Reading mutations in a minibinder against a Clostridiales protein

Target, a putative Se/S carrier protein-like domain-containing protein from a Clostridiales bacterium: MENIIAVFNNRSHTMQFASYLKRMGVRCKTINTPRELSVSCGISAIFPYANLKQAKFILDRYRFSSFVKFYLIYTNGVFKKYQPL

Starting design, a minibinder of 93 residues: SSAIEEMKKLASKMKDPSERKEVLEMIKKIDDAMRSGASKEEIMKLKKKLEKRLIEIMKKLQKSKSSAKDEDEYMNLLMQLMFAFIPMDEAQQ

Predicted structure:
């Protein structure tokens, strides 16, 4: 289950980050950035919490300048919530 | 190249002797192919084989229930090894 969202301010950076995660065998998808997390219509990467180490390695090695934050996606009843990490 | 030397150094630190030998042999094949002037396609196939094997090793490590700190350090080693051939400027597009 993909329960971490990585938010970037640059679509190309999101796609590149997702590509590196997939290259490591991580189940990674792209989604429209939830409105709670951005005022713009951007895209973000989602992936499992278990793979957060791989995600952090990619960020440290490649230094994506548009990276904003990781959020944990969880549900409160029927509503999705986002906790900054 | 400096990437090959970095890969050999990192692979030599692998703890499982069978996996270490296998990965070092794969790195040697890539090195030999580069020095003999093999096609970019052949070199890429060899790199993909190494990447696939490293992914298998990392997935096995993540399924194990050993100490989280030792696993984190070993995981980082394997990731460094996997990305040694991926240049920074190609990543920044």
């Amino acid at each position: 289950m993909e329960n971490i969202i990585a938010v970037f301010n640059n679509r190309s950076h999101t796609m590149q980050f997702a590509s590196y995660l997939k290259r490591m065998g991580v189940r990674c998808k792209t989604i429209n950035t939830p409105r709670e997390l951005s005022v713009s219509c951007g895209i973000s990467a989602i992936f499992p919490y278990a793979n957060l180490k791989q995600a952090k390695f990619i960020l440290d090695r490649y230094r994506f300048s548009s990276f904003v934050k990781f959020y944990l996606i969880y549900t409160n009843g029927v509503f999705k919530k986002y906790q900054p990490l | 190249s400096s990437a090959i030397e970095e890969m050999k150094k990192l692979a030599s630190k692998m703890k499982d002797p069978s996996e270490r030998k296998e990965v070092l042999e794969m790195i040697k094949k890539i090195d030999d192919a580069m020095r003999s002037g093999a096609s970019k396609e052949e070199i890429m196939k060899l790199k993909k084989k190494l990447e696939k094997r490293l992914i298998e090793i990392m997935k096995k490590l993540q399924k194990s229930k050993s100490s989280a700190k030792d696993e984190d350090e070993y995981m980082n080693l394997l990731m460094q090894l996997m990305f040694a051939f991926i240049p920074m400027d190609e990543a920044q597009q």

The site on the target includes Tyr20, Arg23, Met24, Lys53, Gln54, Phe57 and Arg61 in helices, and Gly25, Ala50 and Asn51 in loops. The binder faces it with helices 3 and 4. Every structure here is a prediction, and every outcome is drawn from those predictions without any measurement. Each trial mutates the reference, meaning the best design so far, and is compared with it.

Trial 1. What does M79L, in binder helix 4, do?

Result: It is predicted to weaken binding greatly, and the starting design remains the reference. Met79 lies against the target's Met24, Lys53, Gln54 and Phe57, whereas the leucine variant cannot be docked reliably. Leucine is also hydrophobic, so the site may need methionine's long, unbranched shape.

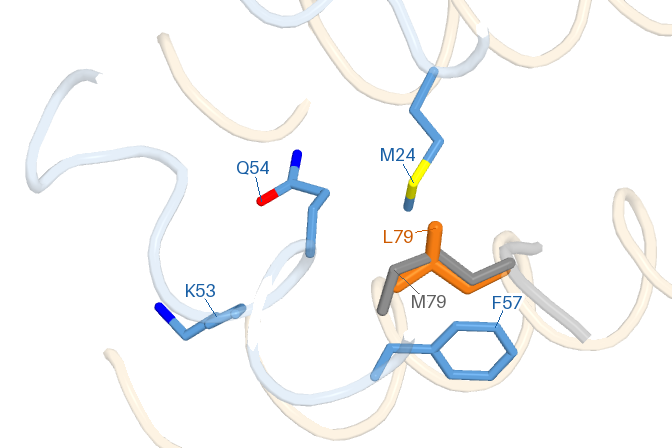
M79L beside target Met24, Lys53, Gln54 and Phe57, with the old side chain gray, the new one orange and target residues blue. Dashes in these pictures mark polar contacts in a single prediction; a bond that most other predictions lack is treated as absent in the text.

Trial 2. How does P87F, in helix 4, fare?

Result: It outperforms the reference in silico and replaces it. Pro87 only grazes target Tyr62, and Phe87 has no lasting contact. Elsewhere, binder Asp89 gains a salt bridge to target Arg23, binder Glu90 a hydrogen bond to target Tyr20, and binder Phe83 contact with target Ile58. The binder's Asp72 and Met82 lose packing. Proline lacks the backbone hydrogen that a helix uses, so removing it may let this end of the helix settle against the target.

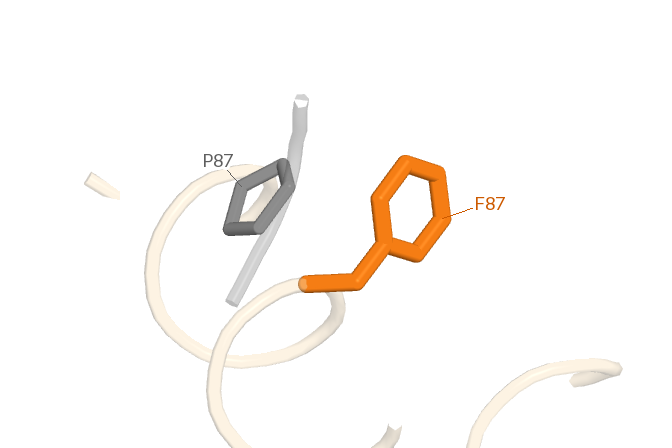
P87F, with the old binder overlaid on the new pose and no target residue near enough to draw.

Trial 3. What follows from E56Q, in helix 3?

Result: The mutation is predicted to be neutral and is not kept. Neither glutamate nor glutamine stays in contact with the target, which probably explains why removing the charge matters little.

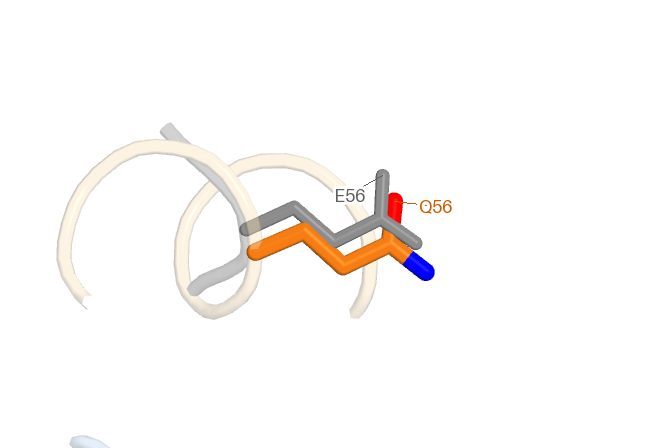
E56Q, with no target residue near enough to draw.

Trial 4. What is the effect of N76T, in helix 4?

Result: Computed binding stays about level, and the reference stands. Asn76 only brushes target Phe57, and Thr76 makes no consistent contact. So marginal a touch seems to contribute little.

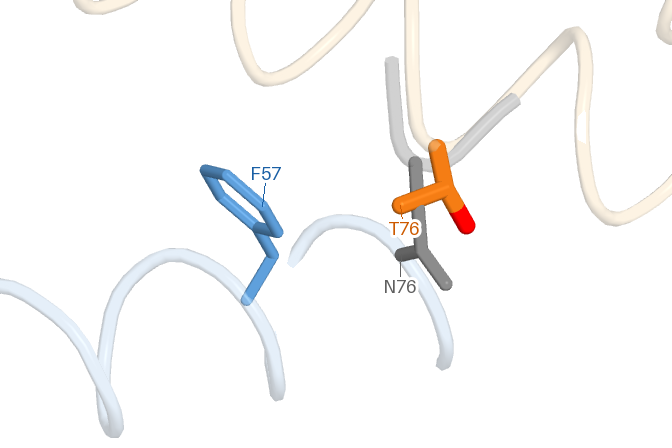
N76T near target Phe57.

Trial 5. How does Q62F, in helix 3, compare?

Result: It badly underperforms in silico and is dropped. Binder Gln62 hydrogen-bonds to the target's Gln54 and to the backbone of Ala50. With phenylalanine, no dependable complex emerges. The ring cannot replace those bonds and may be too bulky for this polar spot.

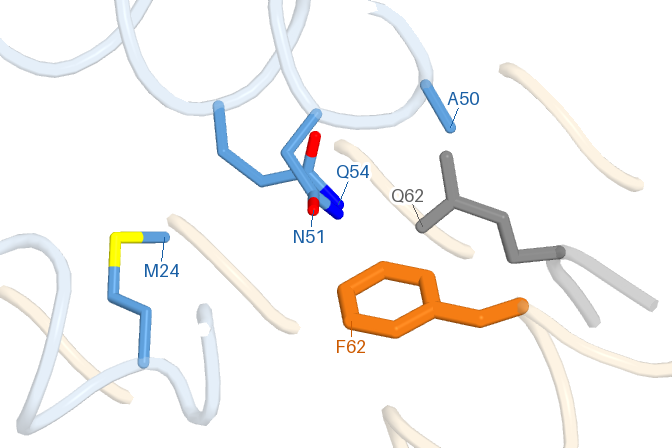
Q62F beside target Met24, Ala50, Asn51 and Gln54.

Trial 6. What happens with M82Q, in helix 4?

Result: Computed binding goes up sharply, and this design, which also carries P87F, becomes the reference. Met82 only skims the target's Arg23 and Met24, while Gln82 rests against Met24 and hydrogen-bonds to its backbone. Glutamine has similar reach but adds an amide, which plausibly anchors the helix.

Binder Met75 also gains packing against target Lys53 and Gln54. The gain comes even though binder Gln62 loses its bond to target Ala50 and binder Lys65 approaches the similarly charged target Lys53.

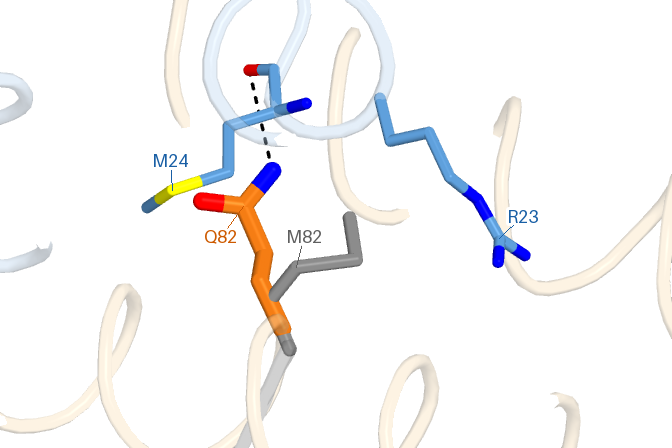
M82Q beside target Arg23 and Met24.

Trial 7. Where does I86M, in helix 4, leave the design?

Result: It is expected to hurt a great deal and is set aside. Both side chains lie against the target's Tyr20 and Arg23, so the local contacts do not explain the drop. Further off, binder Ile55 shifts from target Met24 to Arg23, and binder Met75 leaves target Lys53. Isoleucine's stiffer, branched shape may hold the helices in a better position.

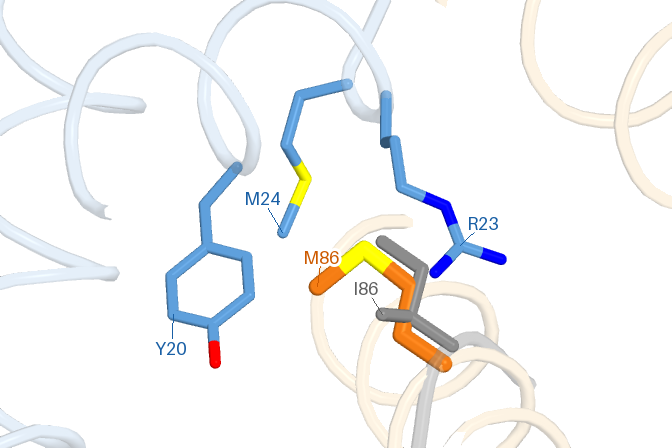
I86M beside target Tyr20, Arg23 and Met24.

Trial 8. What does D89N, in helix 4, change?

Result: The mutation is predicted to be strongly deleterious, so Asp89 stays. Aspartate forms a salt bridge with target Arg23, which asparagine hardly reaches. Binder Gln82 also loses its bond to the backbone of target Met24. Since the two side chains are nearly the same size, the missing negative charge is the likely cause.

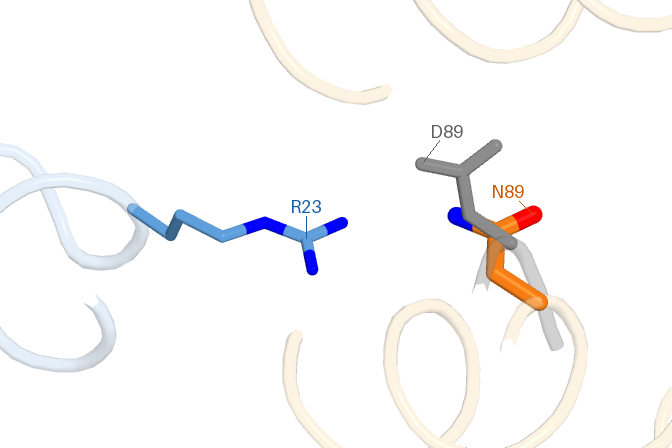
D89N near target Arg23.

Trial 9. How does E51P, in helix 3, turn out?

Result: Computed binding falls steeply, and the reference is unchanged. Binder Glu51 also forms a salt bridge with target Arg23, while Pro51 holds no contact. Binder Met75 comes away from target Lys53 and Gln54. Proline removes the charge and may distort the helix too, and this trial cannot separate the two effects.

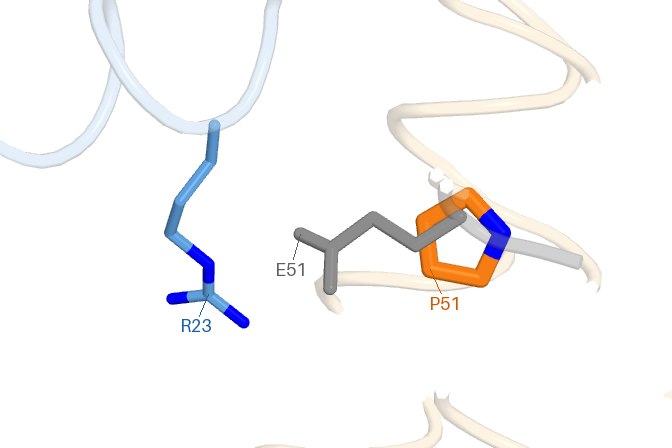
E51P near target Arg23.

Trial 10. What comes of N76Y, in helix 4?

Result: It performs much like the reference in silico and is not adopted. Tyrosine packs against target Phe57, which asparagine only brushes, and binder Glu90 gains a hydrogen bond to target Gln16. Added contact does not always improve a prediction. With threonine also neutral, position 76 appears to be a tolerant edge of the interface.

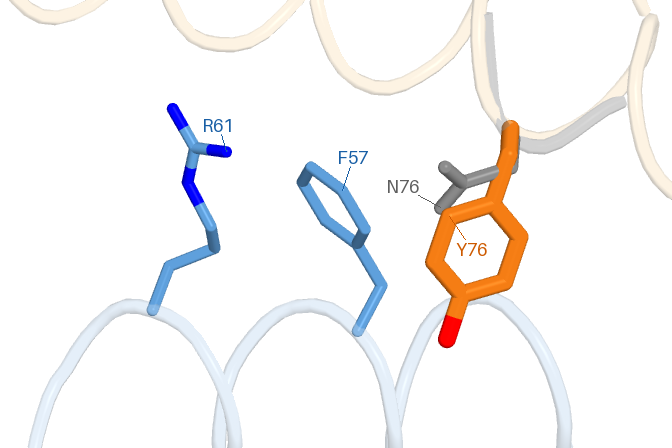
N76Y beside target Phe57 and Arg61.

Trial 11. How does the design respond to M79I, in helix 4?

Result: It is predicted to weaken binding substantially and is discarded. Isoleucine keeps methionine's contacts with the target's Met24, Gln54 and Phe57, and adds Lys53. However, binder Gln62 loses its bond to target Gln54, and binder Met75 leaves target Lys53. As with leucine, a shorter, branched side chain may fit in a way that displaces its neighbours.

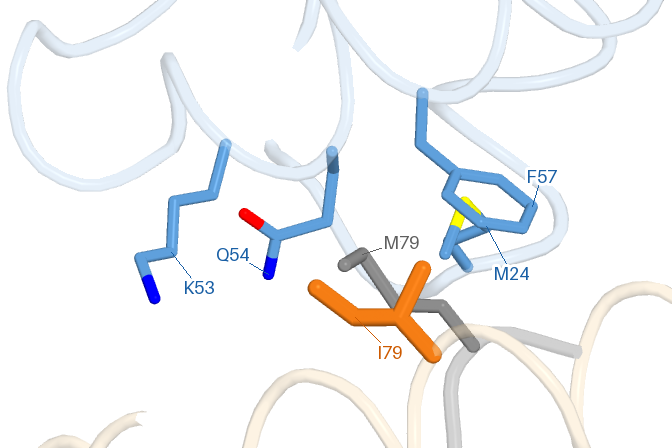
M79I beside target Met24, Lys53, Gln54 and Phe57.

Trial 12. What is the outcome of D72E, in helix 4?

Result: It is expected to make little difference, and the reference keeps Asp72. Both acids form a salt bridge with target Lys53, and the longer glutamate also packs against it. The preserved charge seems to matter more than the length.

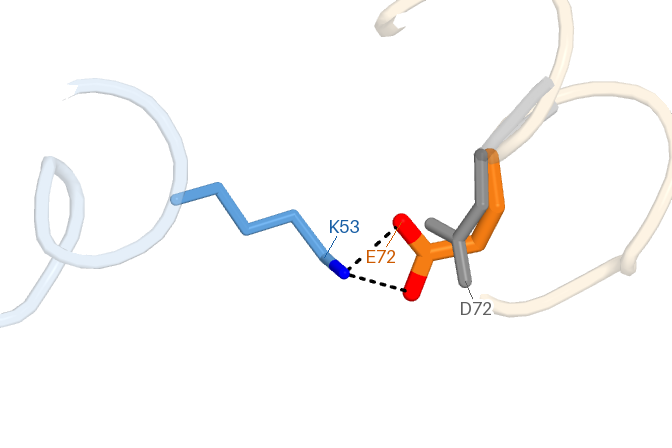
D72E beside target Lys53.

Trial 13. What does M79K do to the interface at helix 4?

Result: The variant underperforms by a wide margin in silico and is not carried forward. Met79's packing against the target's Met24, Gln54 and Phe57 gives way to an uncertain binding pose. Lysine is long and unbranched, but it would put a positive charge in a largely hydrophobic patch near target Lys53. The position appears to need both methionine's shape and its nonpolar character.

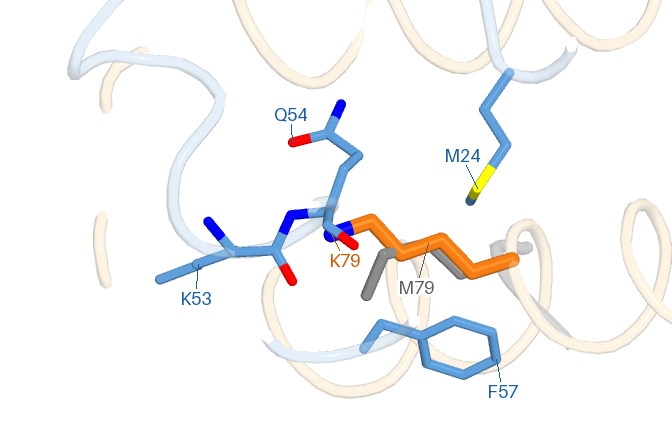
M79K overlaid on the earlier design's pose, beside target Met24, Lys53, Gln54 and Phe57.

Trial 14. How does Q82D, in helix 4, perform?

Result: Computed binding goes far down, so Gln82 is retained. Glutamine touches target Met24 and bonds to its backbone, whereas the aspartate variant finds no trustworthy placement. Aspartate is shorter and charged, and it cannot donate a hydrogen bond. It would probably be repelled by a backbone carbonyl that suits glutamine's amide.

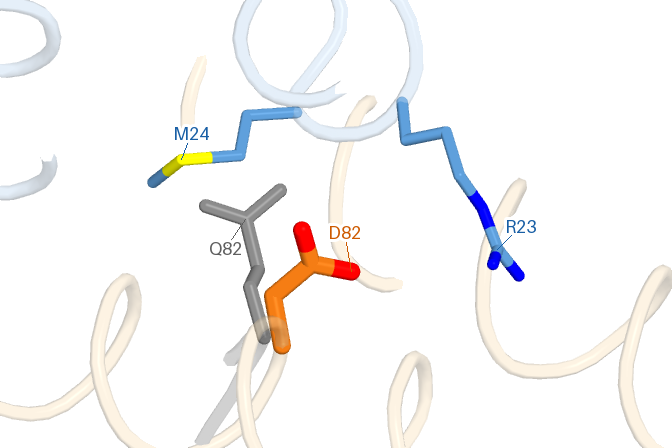
Q82D overlaid on the earlier design's pose, beside target Arg23 and Met24.

Trial 15. What is the effect of D89A, in helix 4?

Result: It is predicted to be highly deleterious, and the reference holds. Aspartate's salt bridge with target Arg23 dwindles to a faint touch from alanine, and binder Met75 loses target Lys53 and Gln54. Asparagine and alanine differ in size and polarity yet both fare poorly, which again points to the charge.

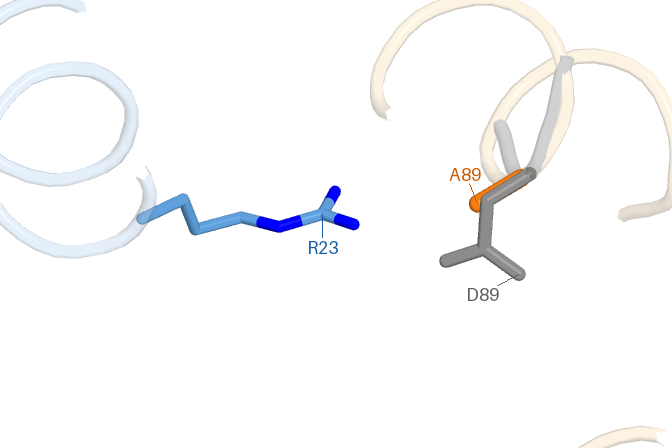
D89A near target Arg23.

Trial 16. What happens with Q80V, in helix 4?

Result: The mutation is expected to hurt severely and is left out. Gln80 lies against target Phe57, but with valine the model settles on no reliable complex. Valine may be too short to reach the ring, and its branching close to the backbone is less suited to a helix.

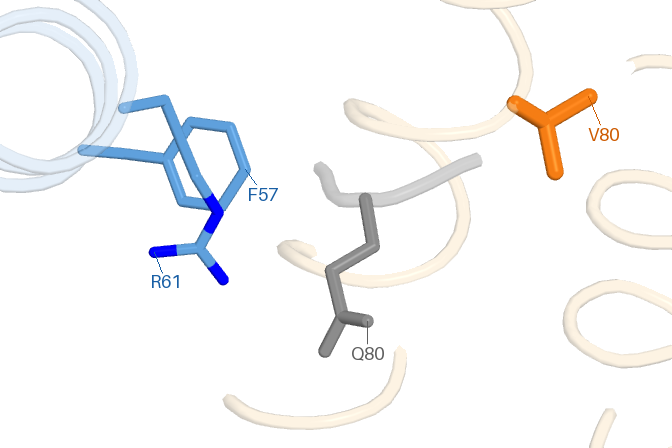
Q80V overlaid on the earlier design's pose, beside target Phe57 and Arg61.

Trial 17. How does M75D, in helix 4, fare?

Result: It is predicted to weaken binding, though less than the other losses, and is not kept. Methionine packs against the target's Lys53 and Gln54, while aspartate trades that packing for a salt bridge to Lys53. Binder Asp72 loses its own bridge to that lysine, and binder Gln62 its bond to target Gln54. The new acid seems merely to take over an existing pairing at the expense of packing.

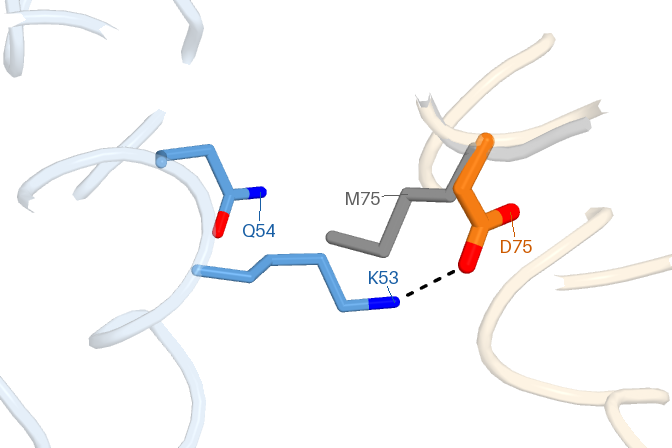
M75D beside target Lys53 and Gln54.

The best design overall comes from trial 6 and carries P87F and M82Q. It far outperforms the starting design in silico, with a confidently predicted interface.

Final design: SSAIEEMKKLASKMKDPSERKEVLEMIKKIDDAMRSGASKEEIMKLKKKLEKRLIEIMKKLQKSKSSAKDEDEYMNLLMQLQFAFIFMDEAQQ

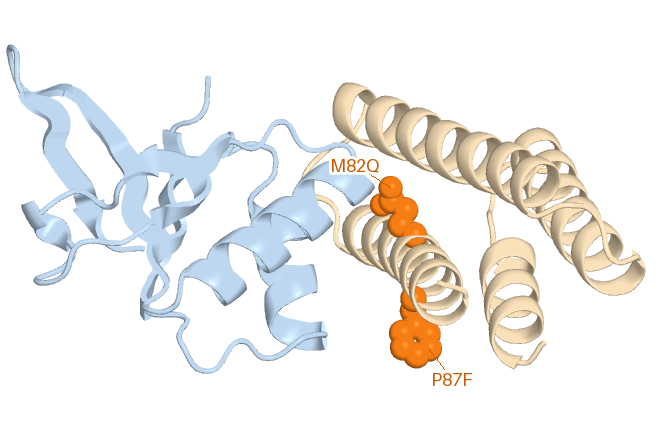
The whole final complex, with the target pale blue, the binder pale orange and the side chains that differ from the start as orange spheres.

For this target, the predictions favor a hydrophobic centre with well-placed polar groups around it. On the binder, that means flexible methionine at 79 against target Met24 and Phe57, methionine at 75 along target Lys53 and Gln54, and isoleucine at 86 against target Tyr20 and Arg23. Binder Ile55 and Phe83 add to this packing, though neither is tested.

The favored polar residues on the binder are glutamines at 82 for the target's Met24 backbone, at 62 for its Gln54 and at 80 along its Phe57. Acids at binder positions 51 and 89 pair with target Arg23, and either acid at 72 pairs with target Lys53. Binder positions 56 and 76 tolerate the changes tried.

The predictions argue against branching or positive charge at binder position 79, aspartate at 75 or 82, phenylalanine at 62, valine at 80, methionine at 86, and losing the charge at 89. They also disfavor proline at 51 and at 87, where phenylalanine does better without any lasting contact of its own.